Researcher: The target is a carboxypeptidase regulatory-like domain-containing protein from Bremerella, possibly just one domain of it, and the binder is a nanobody.

Target sequence: MLNRPVESCLGLTKSAGTLLLLMSLVAAAGCGNENESIVRGKVTYQGKNLTGGTILFNPIDETQPSAHAAIHSDGSYEIKAIAGENKVIINWYSEVDPTLEPGDPGYTIPKPLIPSKYSNIDTTPLVRTVEKQETVIDFALD

Starting nanobody: DVQLQESGGGLVQAGGSLRLSCAASGSIFNFFEVGWWRQAPGKEREFVARINANLITTLADSVKGRFTISIDSAENTLALQMNRLKPEDTAVYYCFAFKDRSYWGQGTQVTVSS

Folding the sequences together gives this model.
């Protein structure tokens, strides 16, 4: 498998020795995934912005890593996702009393705030192509 | 059935750092809550940190500012970064996950020497 020369980018460099720099860090670790692209957007449900939750991008190419990001209180998100076709999962659940743990009296199971199909990799209808350049992808859920 | 396996524990000097990881057998995003608890000798198990399904984090007061909890979606792991460790952080650290019931890892020992 060929690493990018930048990994070298880190140079390989220079291994010589010592090299370095952030030294020990140079090993293979210095290169990012060349297929990553920044995606930004907004998520709405029935015309209203989500005010929280999680968005996940799962590449159809199973050799590539999935990515996740928080959905902000204005419904916006930003994520570094792998370019290409991705299945998208969105989670948004009711808040539970933060002083209670599972098993405590009064603890309630979080309730989904969007249809559960969007939260399961096997049922999600959300498939989007992530472009190599930074793009905007919005999700309007029903 | 859910399997949780911790790693990264060990012996460290006070002021040092450790990073714990917890591998899960299914997608970590399938849980309503994932987190870390710890148990020191002679004490009850106590809460350390959690992330819920909306990615909201909560940390125990005793670790705020020193510990950070995160999810690595590429590795499907839960992590606990522990900085500025103190002898009172010495404990067995357990990975915890909740969905239909509570799931616990086997625990990993963290020992902080003065």
């Amino acid at each position: 498998m060929l690493n990018r020369p930048v990994e070298s980018c880190l140079g390989l460099t220079k291994s010589a020795g010592t090299l370095l720099l952030l030294m020990s860090l140079v090993a293979a670790a210095g290169c990012g995934n060349e297929n990553e692209s920044i995606v930004r957007g907004k998520v709405t449900y029935q015309g209203k912005n989500l005010t929280g939750g999680t968005i996940l991008f799962n590449p159809i190419d199973e050799t590539q890593p999935s990515a996740h990001a928080a959905i902000h209180s204005d419904g916006s998100y930003e994520i570094k996702a792998i370019a290409g076709e991705n299945k998208v999962i969105i989670n948004w659940y009711s808040e539970v009393d933060p002083t209670l743990e599972p098993g405590d009296p009064g603890y309630t199971i979080p309730k989904p705030l969007i249809p559960s199909k969007y939260s399961n990799i096997d049922t999600t209808p959300l498939v989007r192509t992530v472009e190599k350049q930074e793009t905007v992808i919005d999700f309007a859920l029903d | 059935d859910v399997q949780l396996q911790e790693s990264g524990g060990g012996l460290v000097q006070a002021g040092g750092s450790l990073r714990l990881s917890c591998a899960a057998s299914g997608s970590i995003f399938n849980f309503f809550e994932v987190g870390w608890w710890r148990q020191a000798p002679g004490k009850e198990r106590e809460f350390v940190a959690r992330i819920n399904a909306n990615l909201i984090t909560t940390l125990a007061d005793s670790v705020k500012g020193r510990f950070t909890i995160s999810i690595d979606s590429a590795e499907n792991t839960l992590a606990l970064q522990m900085n500025r460790l103190k002898p009172e952080d010495t404990a067995v650290y357990y990975c915890f996950a909740f969905k239909d019931r509570s799931y616990w890892g086997q625990g990993t020992q963290v020992t902080v020497s003065s």

Where is the site?

Modeller: It spans the target's strand residues Thr54, Leu56 and His68 and loop residues including Tyr93, Glu101, Pro102, Tyr107 and Ile109. Numbering is sequential along each chain, without an antibody scheme. All structures and binding effects here are computed predictions, not experimental findings.

Researcher: The starting nanobody is the template, the best design so far. Is binding predicted tighter or looser after mutating its Ala53 to Met, Asn54 to Leu and Phe98 to Ile?

Modeller: Much looser, with no reliable pose. In CDR2, Ala53 and Asn54 originally touch the target's Tyr93 and hydrogen-bond to its Thr54 and Tyr93 backbone, respectively. CDR3's Phe98 rests against the target's Pro102, Tyr107 and Ile109. No single mutation can be blamed.

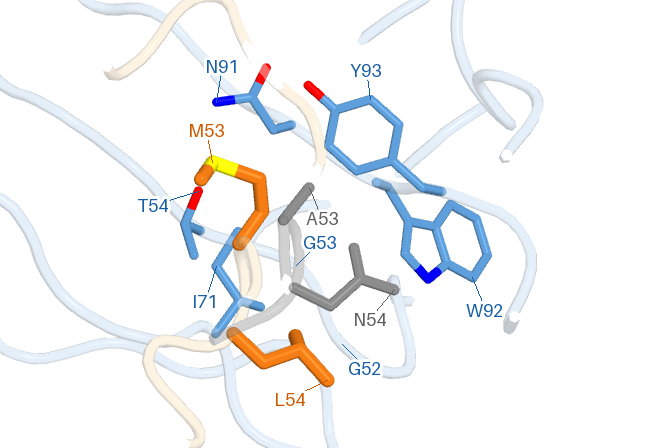
Binder mutations Ala53 to Met and Asn54 to Leu near target Thr54, Asn91 and Tyr93, with old side chains gray, new ones orange and target residues blue. In every panel, a dashed line is a polar contact in that particular model; the text counts only contacts that most of the models share.

Researcher: Is predicted complex formation favoured or disfavoured by Phe98 to Trp alone?

Modeller: Strongly disfavoured. The binder cannot be placed with confidence. Tryptophan is still aromatic, but may be too bulky for the space among the target's Pro102, Tyr107 and Ile109.

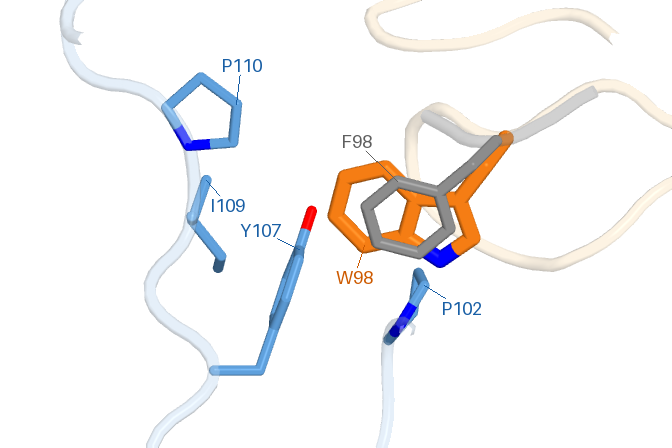
Phe98 to Trp, with target Pro102, Tyr107 and Ile109.

Researcher: Tell me whether Phe98 to Leu leaves modelled binding better or worse than the template's.

Modeller: Far worse. Leucine only grazes the target's Tyr107 and gives up Pro102 and Ile109. Greasiness alone seems insufficient without phenylalanine's reach and flat face.

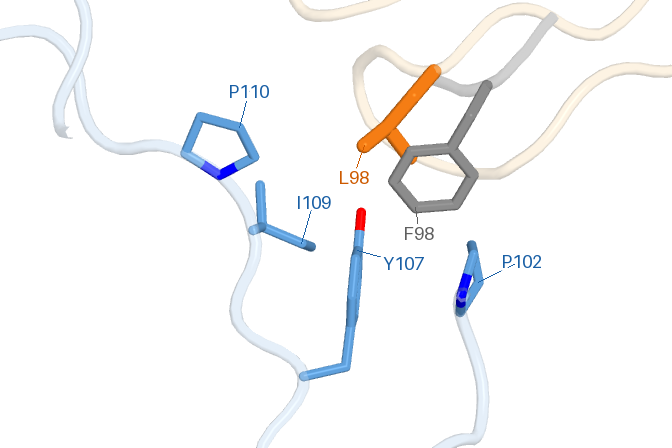
Phe98 to Leu, with target Pro102, Tyr107 and Ile109.

Researcher: Does Phe29 to Tyr, in CDR1, sacrifice predicted binding strength?

Modeller: No, strength is roughly preserved, though the pose shifts. Phenylalanine lies against the target's Thr54, Leu56 and His68, while tyrosine meets Leu56 and Ser66. Some CDR2 contacts go, perhaps offset by new hydrogen bonds from the binder's Asn30 to the target's Asn120, Ile121 and Asp122. The template keeps phenylalanine.

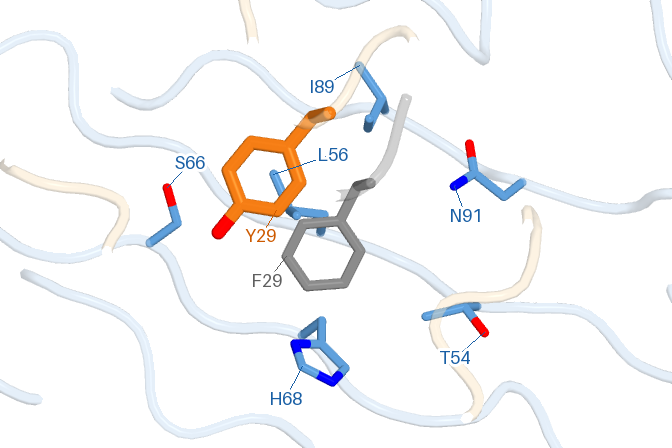
Phe29 to Tyr, with target Thr54, Leu56, Ser66 and His68.

Researcher: Tighter or looser in the model after Arg50 to Tyr, in CDR2?

Modeller: Far looser, and no dependable pose emerges. Arginine forms a salt bridge with the target's Glu101. Uncharged tyrosine cannot replace that pairing, which probably explains the loss.

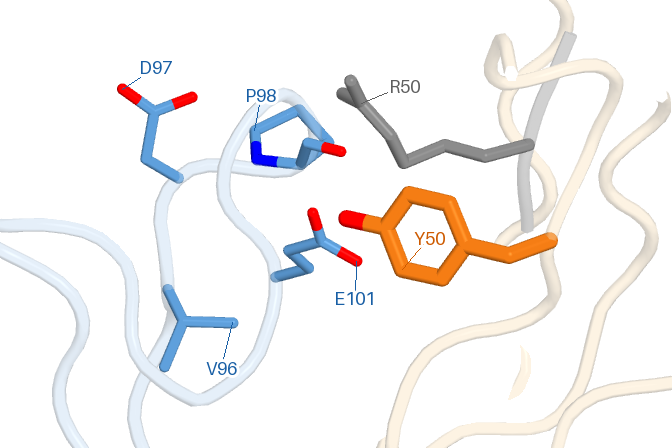
Arg50 to Tyr, with target Pro98 and Glu101.

Researcher: Does the prediction favour or disfavour the complex with Leu55 to Val?

Modeller: It strongly disfavours it. This CDR2 leucine spans the target's Thr54, His68 and Ala70, whereas the shorter valine reaches only His68. The binder's Ala53 and framework Ser73 also lose hydrogen bonds, suggesting that leucine helps seat the surrounding surface.

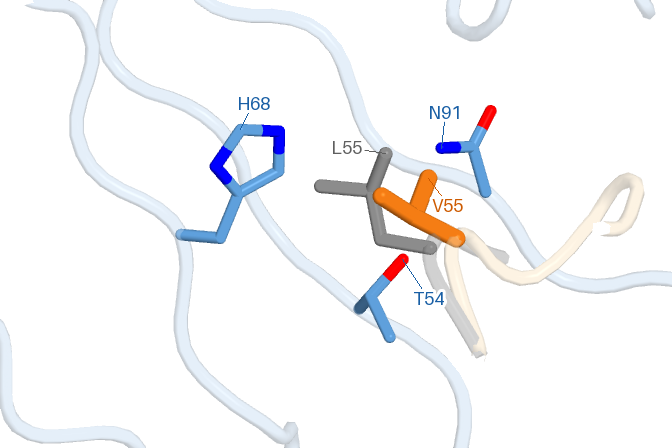
Leu55 to Val, with the old binder laid onto the new pose, beside target Thr54, His68 and Asn91.

Researcher: Is modelled binding better or worse with Ala53 to Ile?

Modeller: Far better, and this becomes the template. Isoleucine keeps the backbone hydrogen bond to the target's Thr54 and the contact with Tyr93, and also reaches Asn91. It plausibly fills space that alanine leaves empty. New hydrogen bonds also link the binder's Phe29 backbone to target Asn91, and its Glu33 to target Tyr107.

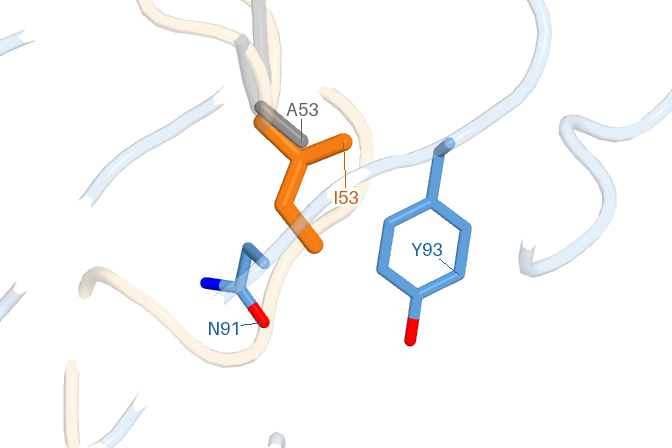
Ala53 to Ile, with target Asn91 and Tyr93.

Researcher: Do Phe32 to Leu, Glu33 to Met and Ile53 to Tyr together sacrifice predicted strength?

Modeller: Yes, a great deal. In CDR1, Phe32 covers the target's Tyr93, Ile109 and Pro110, but leucine retains only Tyr93. Methionine keeps Glu33's contact with target Pro102 but drops the hydrogen bond to Tyr107. The binder's Tyr53 hydrogen-bonds through its backbone to target Asn91 instead of Thr54. The trial cannot separate these effects.

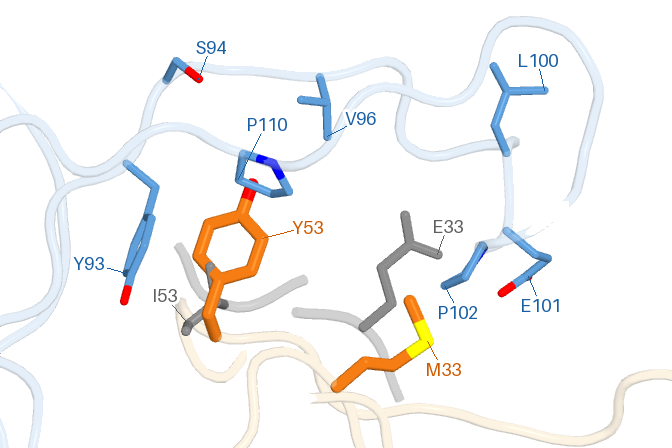
Ile53 to Tyr and Glu33 to Met, with target Tyr93, Glu101, Pro102 and Pro110.

Researcher: Is binding expected to be tighter or looser after Glu33 to Gln?

Modeller: Looser. The binder's glutamate sits near the target's Glu101, so neutralising it should ease repulsion. Yet glutamine merely brushes the target's Glu101, Pro102 and Tyr107. Losing the packing and hydrogen bond apparently costs more than that relief is worth.

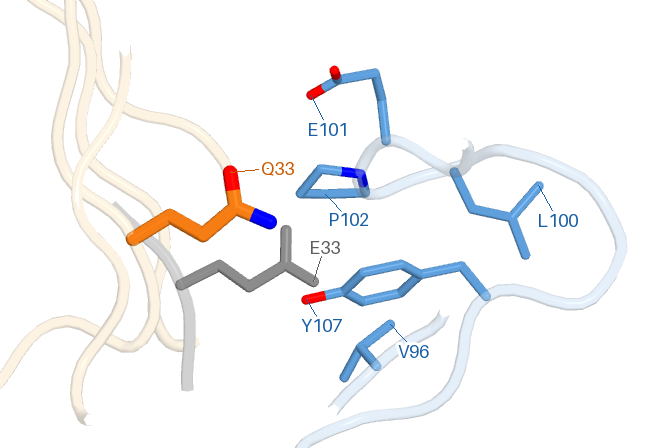
Glu33 to Gln, with target Glu101, Pro102 and Tyr107.

Researcher: Is predicted complex formation favoured by Phe29 to Trp, Asn54 to Asp and Phe96 to Trp?

Modeller: Heavily disfavoured, leaving no trustworthy pose. Larger rings might crowd the target's Thr54, Leu56 and His68 at binder position 29, or Pro102 at CDR3 position 96. Aspartate also lacks the amide with which Asn54 can donate a hydrogen bond to the target's Tyr93 backbone. Any of these could contribute.

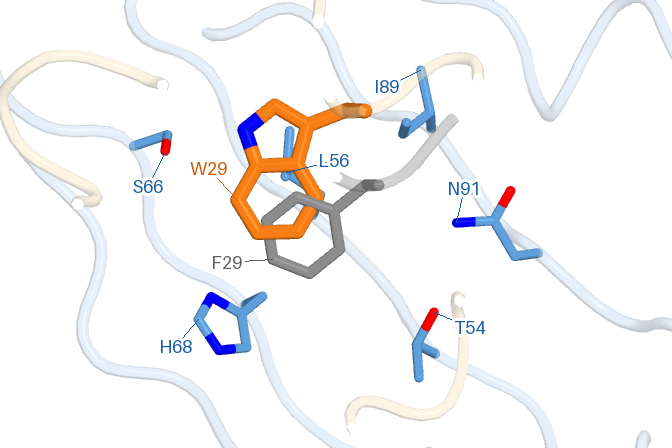
Phe29 to Trp, with target Thr54, Leu56 and His68.

Researcher: Tell me whether Arg50 to Phe leaves predicted binding better or worse than the template's.

Modeller: Worse. Phenylalanine leans on the target's Pro98, but forfeits arginine's hydrogen bond to that residue's backbone and its salt bridge with Glu101. With both aromatic replacements losing, positive charge seems to matter here.

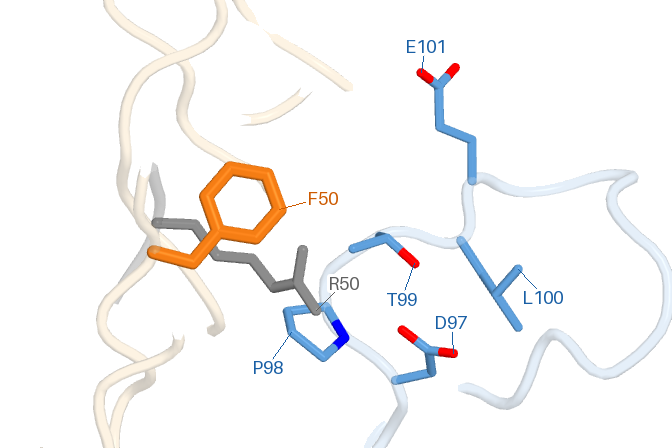
Arg50 to Phe, with target Pro98 and Glu101.

Researcher: Does Thr58 to Gly, in CDR2, cost any modelled strength?

Modeller: No, it stays about level, and the template keeps threonine. That side chain only skims the target's Pro98, and glycine makes no lasting contact. The hydrogen bonds from the binder's Phe29 and Glu33 also vanish, so neither looks essential.

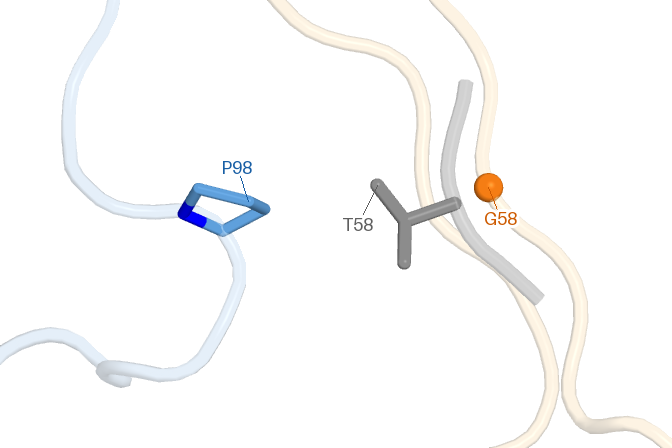
Thr58 to Gly, with target Pro98.

Researcher: Tighter or looser predicted binding after Phe32 to Thr?

Modeller: Much looser, without a credible pose. Small, polar threonine presumably cannot cover the hydrophobic patch formed by the target's Tyr93, Ile109 and Pro110.

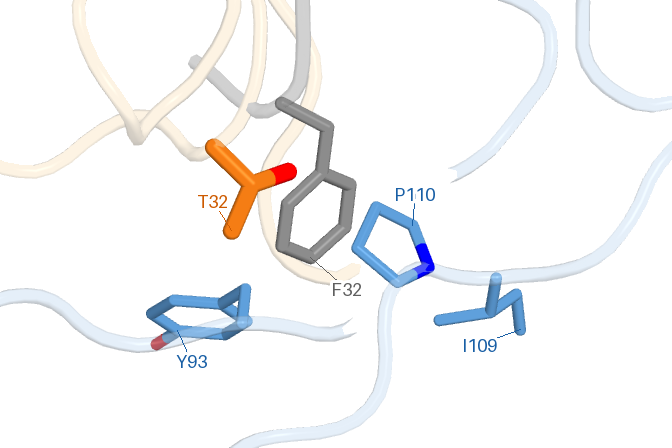
Phe32 to Thr, with target Tyr93, Ile109 and Pro110.

Researcher: Is the modelled complex favoured or disfavoured by Ile56 to Lys, in CDR2?

Modeller: Favoured, and the lysine joins the template. Isoleucine has no stable contact, while lysine just reaches the target's Glu95. Attraction to this acidic loop is plausible, though so light a touch hardly establishes the cause.

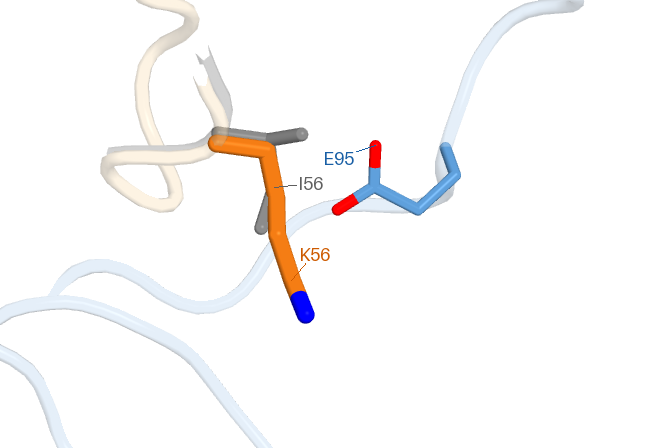
Ile56 to Lys, with target Glu95.

Researcher: Does Glu33 to Gly leave predicted binding better or worse?

Modeller: Far worse, and the pose becomes uncertain. Glycine removes the like charge beside the target's Glu101, but also the side chain that meets Pro102 and Tyr107. An empty space or a floppier backbone may be responsible.

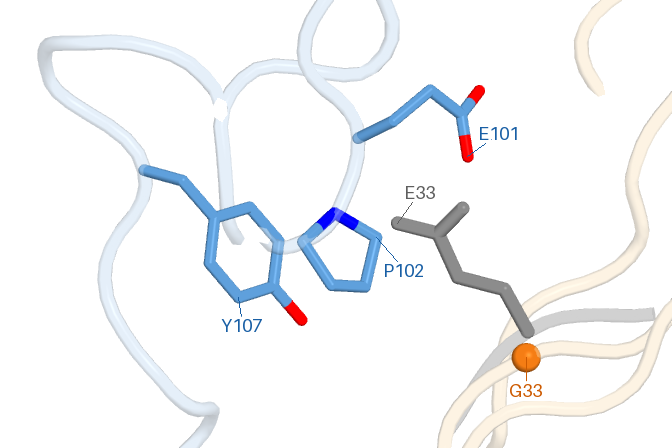
Glu33 to Gly, with target Glu101, Pro102 and Tyr107.

Researcher: Does Phe98 to His sacrifice predicted strength?

Modeller: Yes, strength drops. Histidine holds on to the target's Pro102 but loses Tyr107 and Ile109. Its smaller, more polar ring seems a poorer match for this hydrophobic surface.

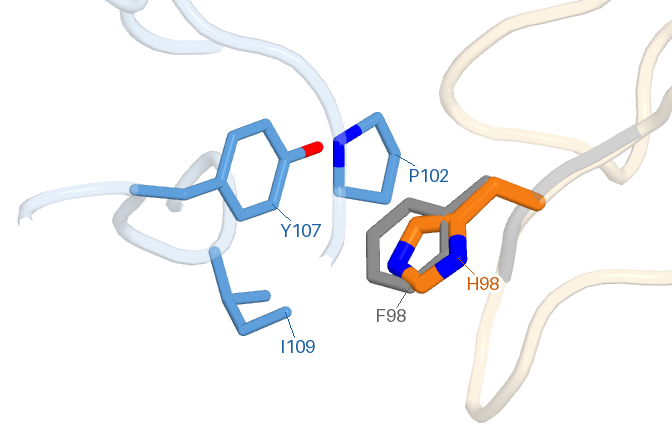
Phe98 to His, with target Pro102, Tyr107 and Ile109.

Researcher: Is binding predicted tighter or looser after Asn30 to Asp, Glu33 to Tyr and Phe96 to Glu?

Modeller: Tighter, so all three enter the template. Binder position 30 makes no persistent contact either way. Tyr33 rests on the target's Pro102 and drops the Tyr107 hydrogen bond, perhaps helping by keeping bulk while shedding charge. However, the binder's Glu96 gives up Pro102 and brings a negative charge near target Glu101. The contacts do not fully explain the gain, and no one mutation earns the credit.

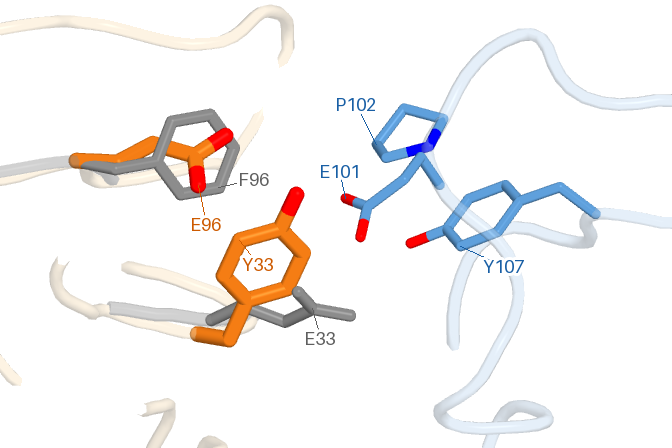
Glu33 to Tyr and Phe96 to Glu, with target Glu101, Pro102 and Tyr107.

Researcher: Which design is best overall?

Modeller: That one, with a confidently modelled interface and far better predicted binding than the start. It carries Asn30 to Asp, Glu33 to Tyr, Ala53 to Ile, Ile56 to Lys and Phe96 to Glu.

Final sequence: DVQLQESGGGLVQAGGSLRLSCAASGSIFDFFYVGWWRQAPGKEREFVARININLKTTLADSVKGRFTISIDSAENTLALQMNRLKPEDTAVYYCEAFKDRSYWGQGTQVTVSS

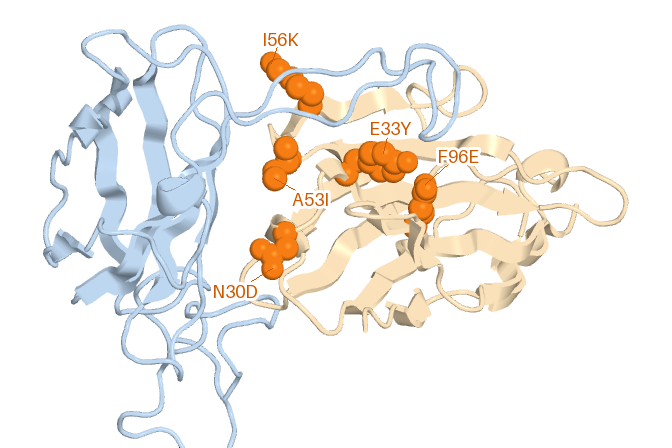
The whole final complex, with the target pale blue, the binder pale orange and side chains that differ from the start as orange spheres.

Researcher: What does this target want from a binder?

Modeller: The predictions favour well-fitted hydrophobic side chains. Binder Phe32 covers target Tyr93, Ile109 and Pro110, and binder Phe98 covers Pro102, Tyr107 and Ile109. Across the target's strands, they favour the binder's Leu55, Ile53 and an aromatic at 29, either phenylalanine or tyrosine.

Facing the target's acidic loop, they favour binder Arg50 for Glu101 and Lys56 near Glu95. Binder position 33 seems to need a side chain that sits firmly on target Pro102, with tyrosine supported only in combination. The final model also has the binder's Asn52 and Asn54 hydrogen-bonding to target Glu95, and its Ser73 to His68, though none is tested alone.

On the binder, the predictions argue against shrinking Phe32 or Leu55, swapping Arg50 for an aromatic, putting glycine or glutamine at 33, and replacing Phe98 with anything tried, larger or smaller.